The starting design is a 63-residue minibinder whose two helices lie along a largely helical face of its target, the Mug135-like C-terminal domain-containing protein from Armillaria.

Target sequence: MSNDNRRSGIRLADPGPKFKLVKELEELRQILLIGSAVTDARWHNHRCGDGSSSPYKIVPFYYLAEDPENQRITLLPELRTAQDIRNLDDDQLNSYLAGYFLGGWCRASRKKKLTRLCEHIGCREAVFE

Starting design: DDDYDEELRRYISDRIKELMDEIDDLEDEEDRREALKLFDDVLKLFPTFKRKERRYSALKEQQ

In silico complex, binder last:
Amino acid sequence: MSNDNRRSGIRLADPGPKFKLVKELEELRQILLIGSAVTDARWHNHRCGDGSSSPYKIVPFYYLAEDPENQRITLLPELRTAQDIRNLDDDQLNSYLAGYFLGGWCRASRKKKLTRLCEHIGCREAVFE
Amino acid sequence: DDDYDEELRRYISDRIKELMDEIDDLEDEEDRREALKLFDDVLKLFPTFKRKERRYSALKEQQ
Repeated sequence: MSNDNRRSGIRLADPGPKFKLVKELEELRQILLIGSAVTDARWHNHRCGDGSSSPYKIVPFYYLAEDPENQRITLLPELRTAQDIRNLDDDQLNSYLAGYFLGGWCRASRKKKLTRLCEHIGCREAVFE
Repeated sequence: DDDYDEELRRYISDRIKELMDEIDDLEDEEDRREALKLFDDVLKLFPTFKRKERRYSALKEQQ
């Protein structure tokens, strides 16, 4: 039985074995809150047509703080219009899908990937035609 | 009324199960009780996931 808080306080000492768990619970809470923001942005974008006159709202990624993929995702071009989506190369498209937890689509054709991405962000335009 | 894509919902559900296992593995009973209270507070924000979680009754069994 050892309780570092009871014996002496070193400010660097971890207070207990649940400290890692608390951080993981905070990360879960952030993911759940981001989901609400995604839904709000998608709803806005449904009404924007091709985005030329009313640019799309940025649909946030689901950040996992220590995931190296999150750093690569921040370098992706913004998707404000249907043309921005059409302009994605295959690596950028796969990175977007991964960032939105749609990584299971990475083996699909480019047309199917673009269709799924558009459904996620709320672009109702046909970006492959 | 689905606020989340199916793949994200599966990820969240799997994460919830993993976190419950981690809580059960805490050796200190007080730590487990405190962690379950915090876990329940997080799940209250998202009733869809709380209703599907079998471990809700485990929180009530800790008294």

Every structure here, and every gain, loss or tie, is a computational estimate rather than a measurement.

On the binder's first helix, Glu7, Leu8 and Tyr11 gather around target Phe101, while Ile12, Leu19 and Ile23 follow a hydrophobic stripe formed by target Leu21, Leu25, Leu28, Ile31 and Leu32. The second helix meets that stripe and its neighbours with Leu38, Phe39, Val42, Leu45, Phe46 and Phe49. Salt bridges join binder Arg15 to target Glu24, and binder Asp31 and Glu34 to target Lys18. Each variant is made from, and compared with, the incumbent, the best design so far.

Q: What happens with L26E, in the loop between the binder's helices?

A: The prediction is essentially unchanged, and the starting design stays. Leu26 rests on target Pro17 and Leu21, whereas glutamate finds no lasting partner, and binder Glu34 loses its salt bridge to target Lys18. These contacts at the end of the interface appear dispensable.

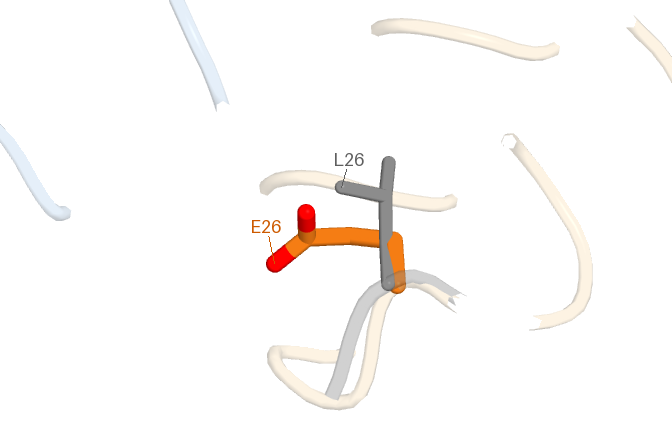
L26E, with the old binder laid onto the new pose and no target residue near enough to draw; close-ups show the old side chain in gray, the new in orange and target residues in blue. In every panel, a dashed line is a polar contact in that particular model; the description keeps to bonds found in a majority of the models.

Q: What does Y4V do, near the start of the first helix?

A: It brings a predicted gain and becomes the incumbent. Tyr4 has no stable contact, but Val4 packs against target Arg42 and Glu119 and makes a backbone hydrogen bond to Arg116. The pose shifts, and binder Lys52 now lies against target Thr39 and Asp40, forming a salt bridge with the latter. The smaller residue may help by letting the whole binder settle differently.

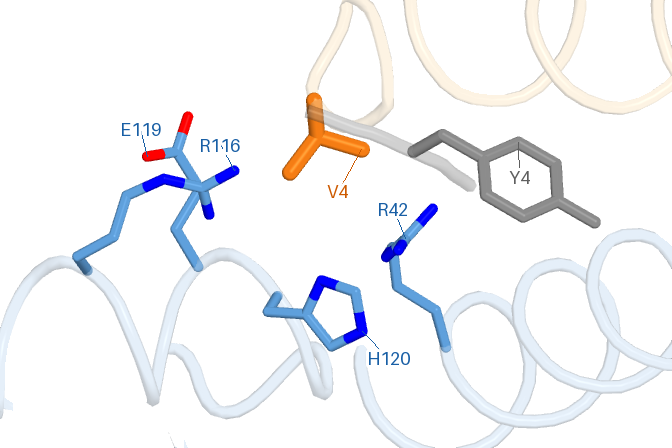
Y4V, with the old binder laid onto the new pose, beside target Arg42, Arg116, Glu119 and His120.

Q: How does K52H, in the second helix, fare?

A: It underperforms badly in silico. Histidine keeps none of the lysine's contacts with target Thr39 and Asp40, probably because it is shorter and mostly uncharged. Binder Phe49 also leaves target Gly35, and binder Tyr56 leaves target Arg42 and Trp43.

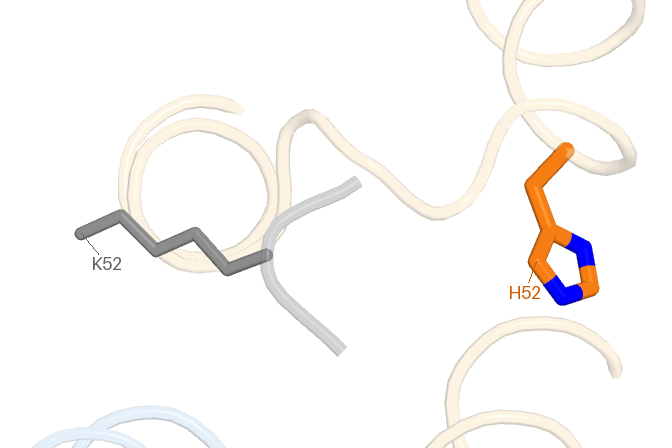
K52H, with the old binder laid onto the new pose and no target residue close enough to show.

Q: And Y56L, one turn further along?

A: The result is a predicted loss, so Tyr56 stays. Tyrosine spans target Arg42, Trp43 and His46, while leucine misses Trp43, suggesting that this patch suits a broad aromatic ring. Packing also lapses between binder Ile12 and target Leu28, and between binder Gln63 and target His46.

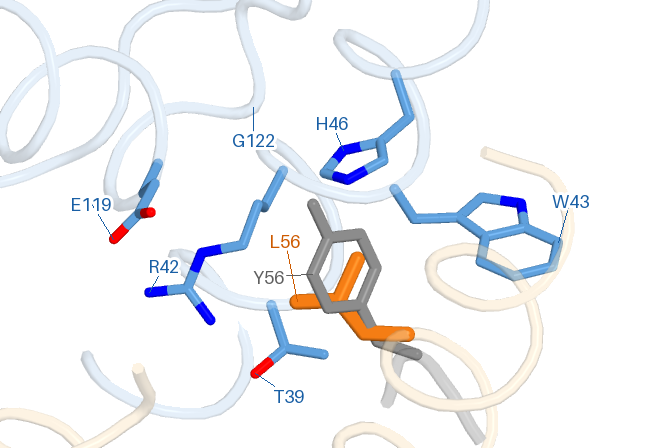
Y56L among target Thr39, Arg42, Trp43 and His46.

Q: What comes of L19M, in the first helix?

A: A large predicted loss follows. Methionine keeps the leucine's contacts with target Glu24, Leu25 and Leu28 and adds Leu21, so local packing does not explain the result. The cost may lie further away: although binder Val4 gains target His120, binder Phe49 loses target Gly35, and binder Lys52 no longer packs against target Thr39 and Asp40.

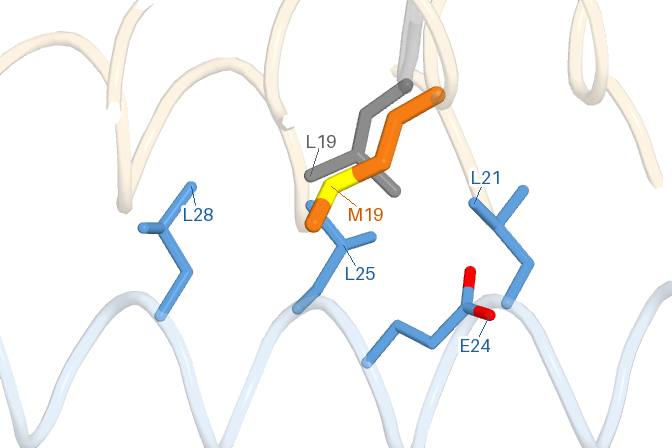
L19M facing target Leu21, Glu24, Leu25 and Leu28.

Q: What if D5N swaps an acid for its amide early in the first helix?

A: The variant falls far below the incumbent in silico. Asp5 forms a salt bridge with target Arg42, whereas asparagine only grazes that residue and its surroundings. The two side chains are similar in size, which points to charge as the important difference. Binder Glu7 gains target Phe101, but binder Phe49 and Lys52 lose the same packing as with L19M.

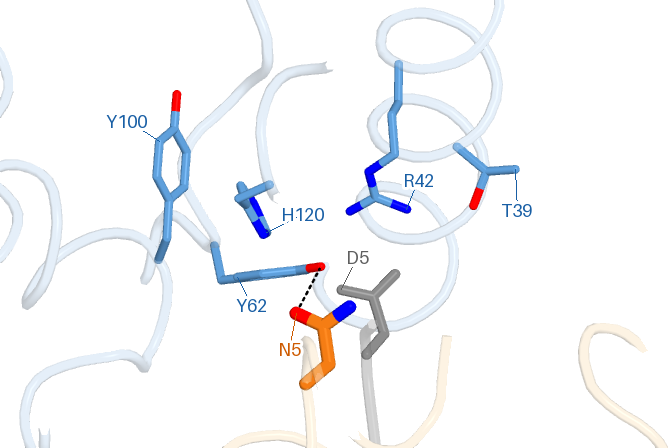
D5N with target Thr39, Arg42, Tyr62, Tyr100 and His120.

Q: How does K52R, one positive side chain for another, compare?

A: It underperforms in silico, and Lys52 is retained. Arginine keeps the salt bridge to target Asp40 but packs against Ser36 and Thr39 instead of Thr39 and Asp40, and binder Gln63 loses its hydrogen bond to target Arg124. Taken with the larger loss for histidine, this suggests that both charge and shape matter here.

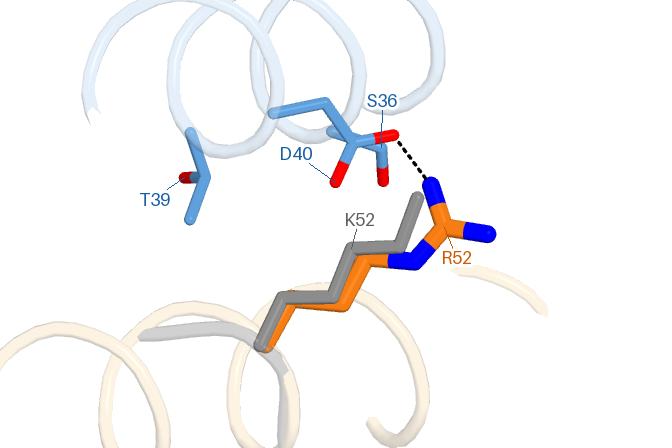
K52R next to target Ser36, Thr39 and Asp40.

Q: What is the effect of A35L, early in the second helix?

A: This variant outperforms the incumbent in silico and replaces it. Alanine scarcely reaches target Leu21 and Leu25, while leucine sits against Lys18 and Leu21. It plausibly fills spare room beside the hydrophobic stripe, enough to offset the contacts that binder Ile12, Ile23 and Leu38 lose with target Leu28, Leu21 and Val22, respectively.

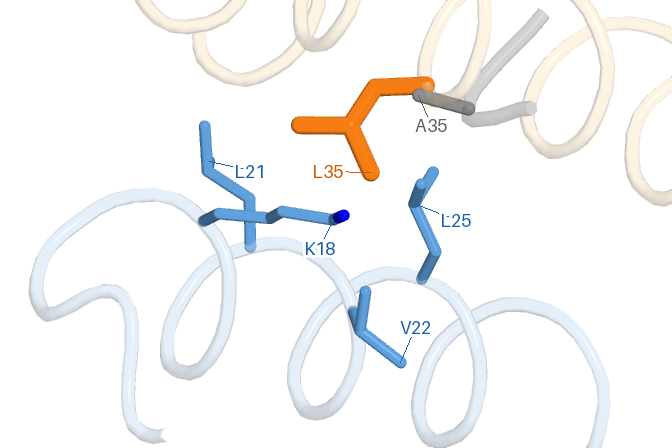
A35L beside target Lys18, Leu21, Val22 and Leu25.

Q: Where does Y11N, in the first helix, leave the design?

A: It comes out about level in silico and is not carried forward. Tyr11 covers target Ile31 and Phe101, and asparagine holds neither. New packing of binder Val4 against target Phe101, and of binder Arg15 against target Glu24, may compensate.

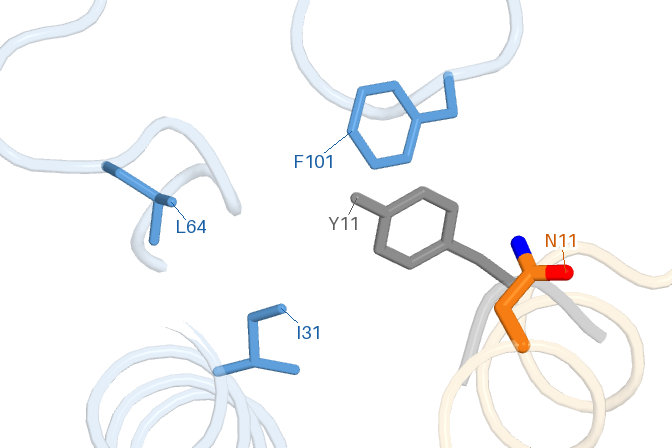
Y11N with target Ile31, Leu64 and Phe101.

Q: What happens when V4F and T48I arrive together, one on each helix?

A: The pair yields a predicted gain, and both mutations enter the incumbent. Phe4 trades the valine's contacts with target Arg42, Arg116 and Glu119 for an aromatic cluster of target Tyr62, Phe101 and His120, and binder Asp2 gains a salt bridge to target Arg116. Binder position 48 only brushes target Ser36 before and after. Phe4 looks the likelier contributor, but neither mutation is tested alone.

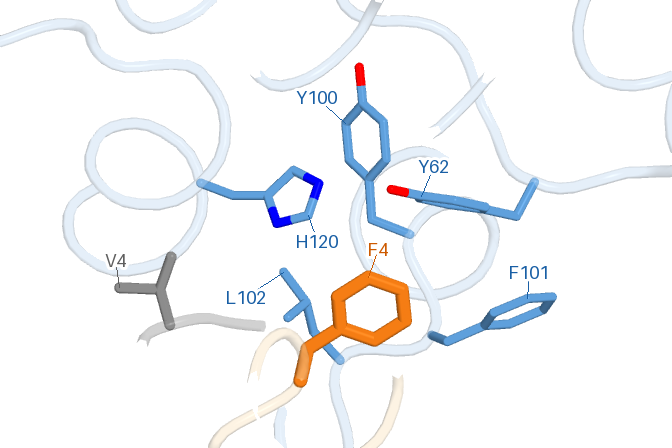
V4F, with the old binder laid onto the new pose, among target Tyr62, Tyr100, Phe101, Leu102 and His120.

Q: What does L35F do in the second helix?

A: There is no clear predicted change, so Leu35 stays. The ring adds target Val22 and Leu25 to the contacts with Lys18 and Leu21, and binder Ile23 regains target Leu21. However, binder Leu26, Glu34 and Gln63 lose their links to target Pro17, Lys18 and His46, respectively. Bulk beyond leucine seems to offer no net benefit.

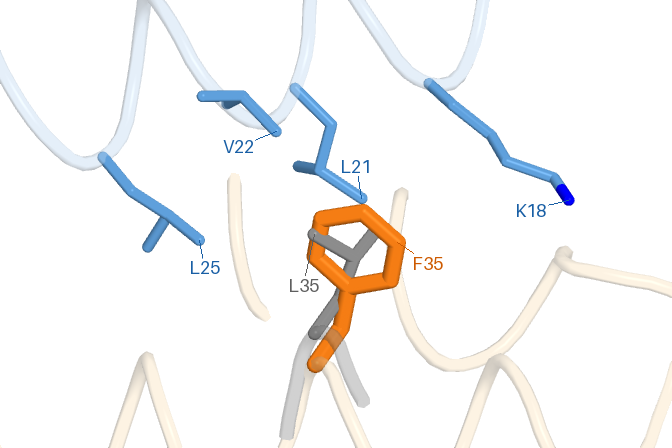
L35F facing target Lys18, Leu21, Val22 and Leu25.

Q: And the same exchange in the first helix, L19F?

A: It roughly ties in silico, leaving Leu19 in place. In this incumbent the leucine touches target Glu24 and Leu28, and phenylalanine adds Leu21 and Leu25. Binder Ile12 recovers target Leu28, while binder Glu22 loses a salt bridge to target Lys20. Methionine reaches the same residues and fares much worse, so the list of neighbours cannot tell us what this position accepts.

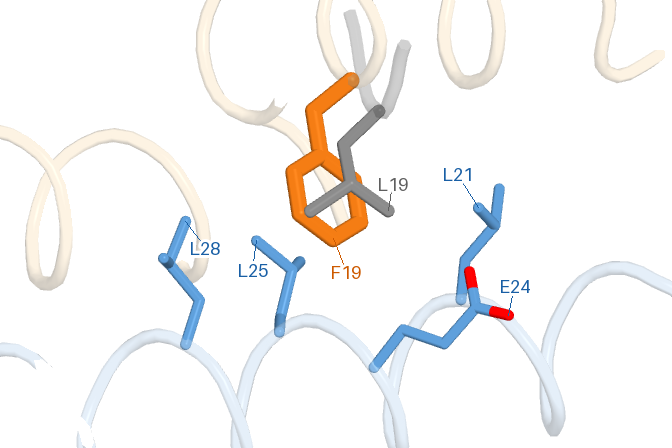
L19F against target Leu21, Glu24, Leu25 and Leu28.

Q: How do F4I in the first helix and L45P in the second fare together?

A: They produce a large predicted loss, and both are dropped. Ile4 leaves the aromatic cluster and only skims target Arg42 and Arg116, while Pro45 gives up the leucine's hold on target Arg29, Leu32 and Leu33. The pose shifts: binder Leu38 gains target Leu25, but binder Asp2, Phe49 and Lys52 part from target Arg116, Gly35 and Ser36, respectively. Proline lacks a backbone amide hydrogen and may distort the helix, though the two mutations' effects cannot be separated.

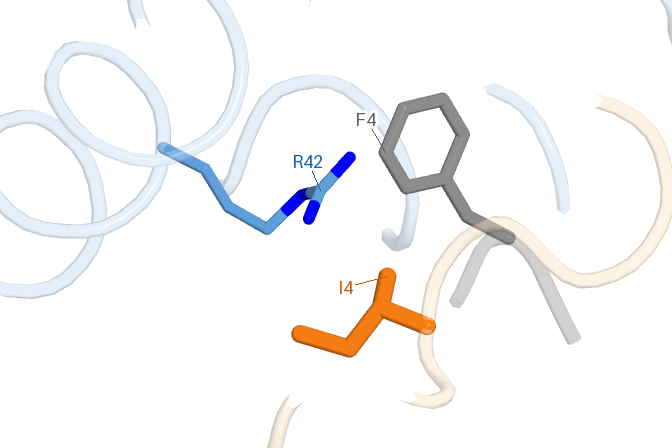
F4I, with the old binder laid onto the new pose, near target Arg42.

Q: What about D2I, in the binder's N-terminal tail?

A: The prediction hardly moves, and Asp2 remains. Isoleucine gives up the salt bridge to target Arg116 and makes no steady contact of its own. An ion pair on a tail that is probably flexible and exposed may be worth little.

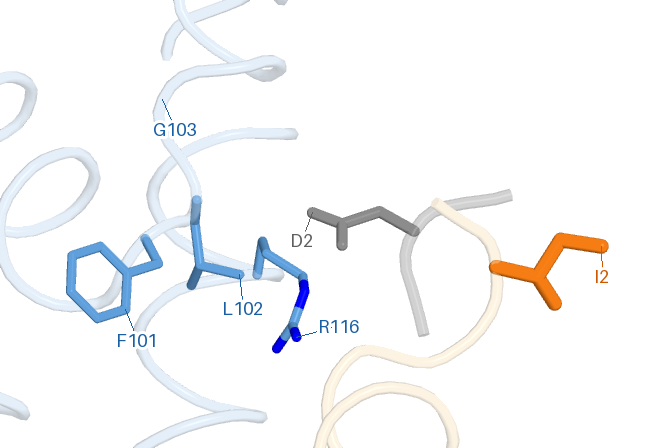
D2I with target Phe101, Leu102, Gly103 and Arg116.

Q: What follows from E22Q and L59I, late in the first and second helices?

A: The pair underperforms in silico and is set aside. Gln22 still touches target Leu21 and avoids the like charge of Glu24, but forfeits the salt bridge to Lys20. Ile59 keeps target Trp43 but loses His46 and Arg47. Binder Tyr56 gains target Thr39, while binder Leu19 loses target Leu28 and binder Arg55 its salt bridge to target Asp40. Either mutation, or both, could be responsible.

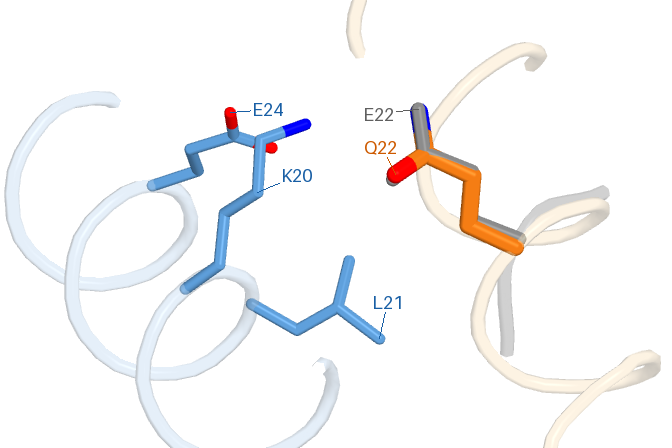
E22Q beside target Lys20, Leu21 and Glu24.

Q: How does L26I, in the connecting loop, turn out?

A: It is neutral in silico, and Leu26 stays. Both isomers rest on target Pro17 and Leu21. Target Leu28 swaps binder Leu19 for Ile12, and binder Gln63 loses its packing against target His46 and its hydrogen bond to Arg124. As with glutamate, the position appears tolerant.

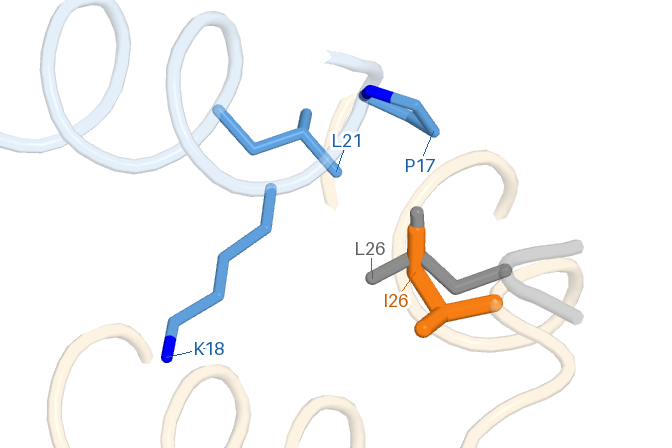
L26I near target Pro17, Lys18 and Leu21.

The best design overall carries Y4F, reached by way of valine, along with A35L and T48I. It far outperforms the starting design in silico, and its interface is predicted with confidence.

Final design: DDDFDEELRRYISDRIKELMDEIDDLEDEEDRRELLKLFDDVLKLFPIFKRKERRYSALKEQQ

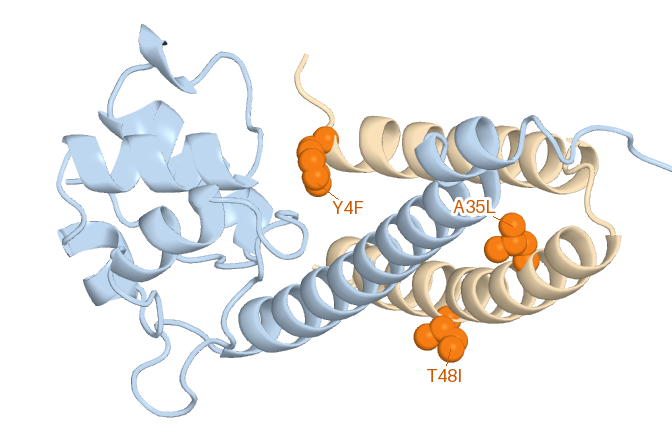
The whole final complex, with the target pale blue, the binder pale orange and the side chains that differ from the start as orange spheres.

The predictions favor a binder that covers the target's stripe from Leu21 to Leu32 with hydrophobic side chains, here Ile12, Leu19, Leu35, Phe39, Val42, Leu45, Phe46 and Phe49, although most of these are never varied. At binder position 35, leucine does better than alanine and about as well as phenylalanine. Position 19 accepts leucine or phenylalanine. At position 4, the favored residue, in company with Ile48, is a phenylalanine seated among target Tyr62, Phe101 and His120.

Further along the target, the predictions favor matched charges and broad packing: binder Asp5 opposite target Arg42, binder Lys52 opposite target Asp40, and binder Tyr56 and Leu59 over target Trp43 and His46. Binder positions 2, 11 and 26 tolerate the substitutions tried. The changes predicted to weaken binding, and so to avoid, are neutralizing Asp5, replacing Lys52 even with arginine, putting leucine at 56 or methionine at 19, and the pairs F4I with L45P and E22Q with L59I.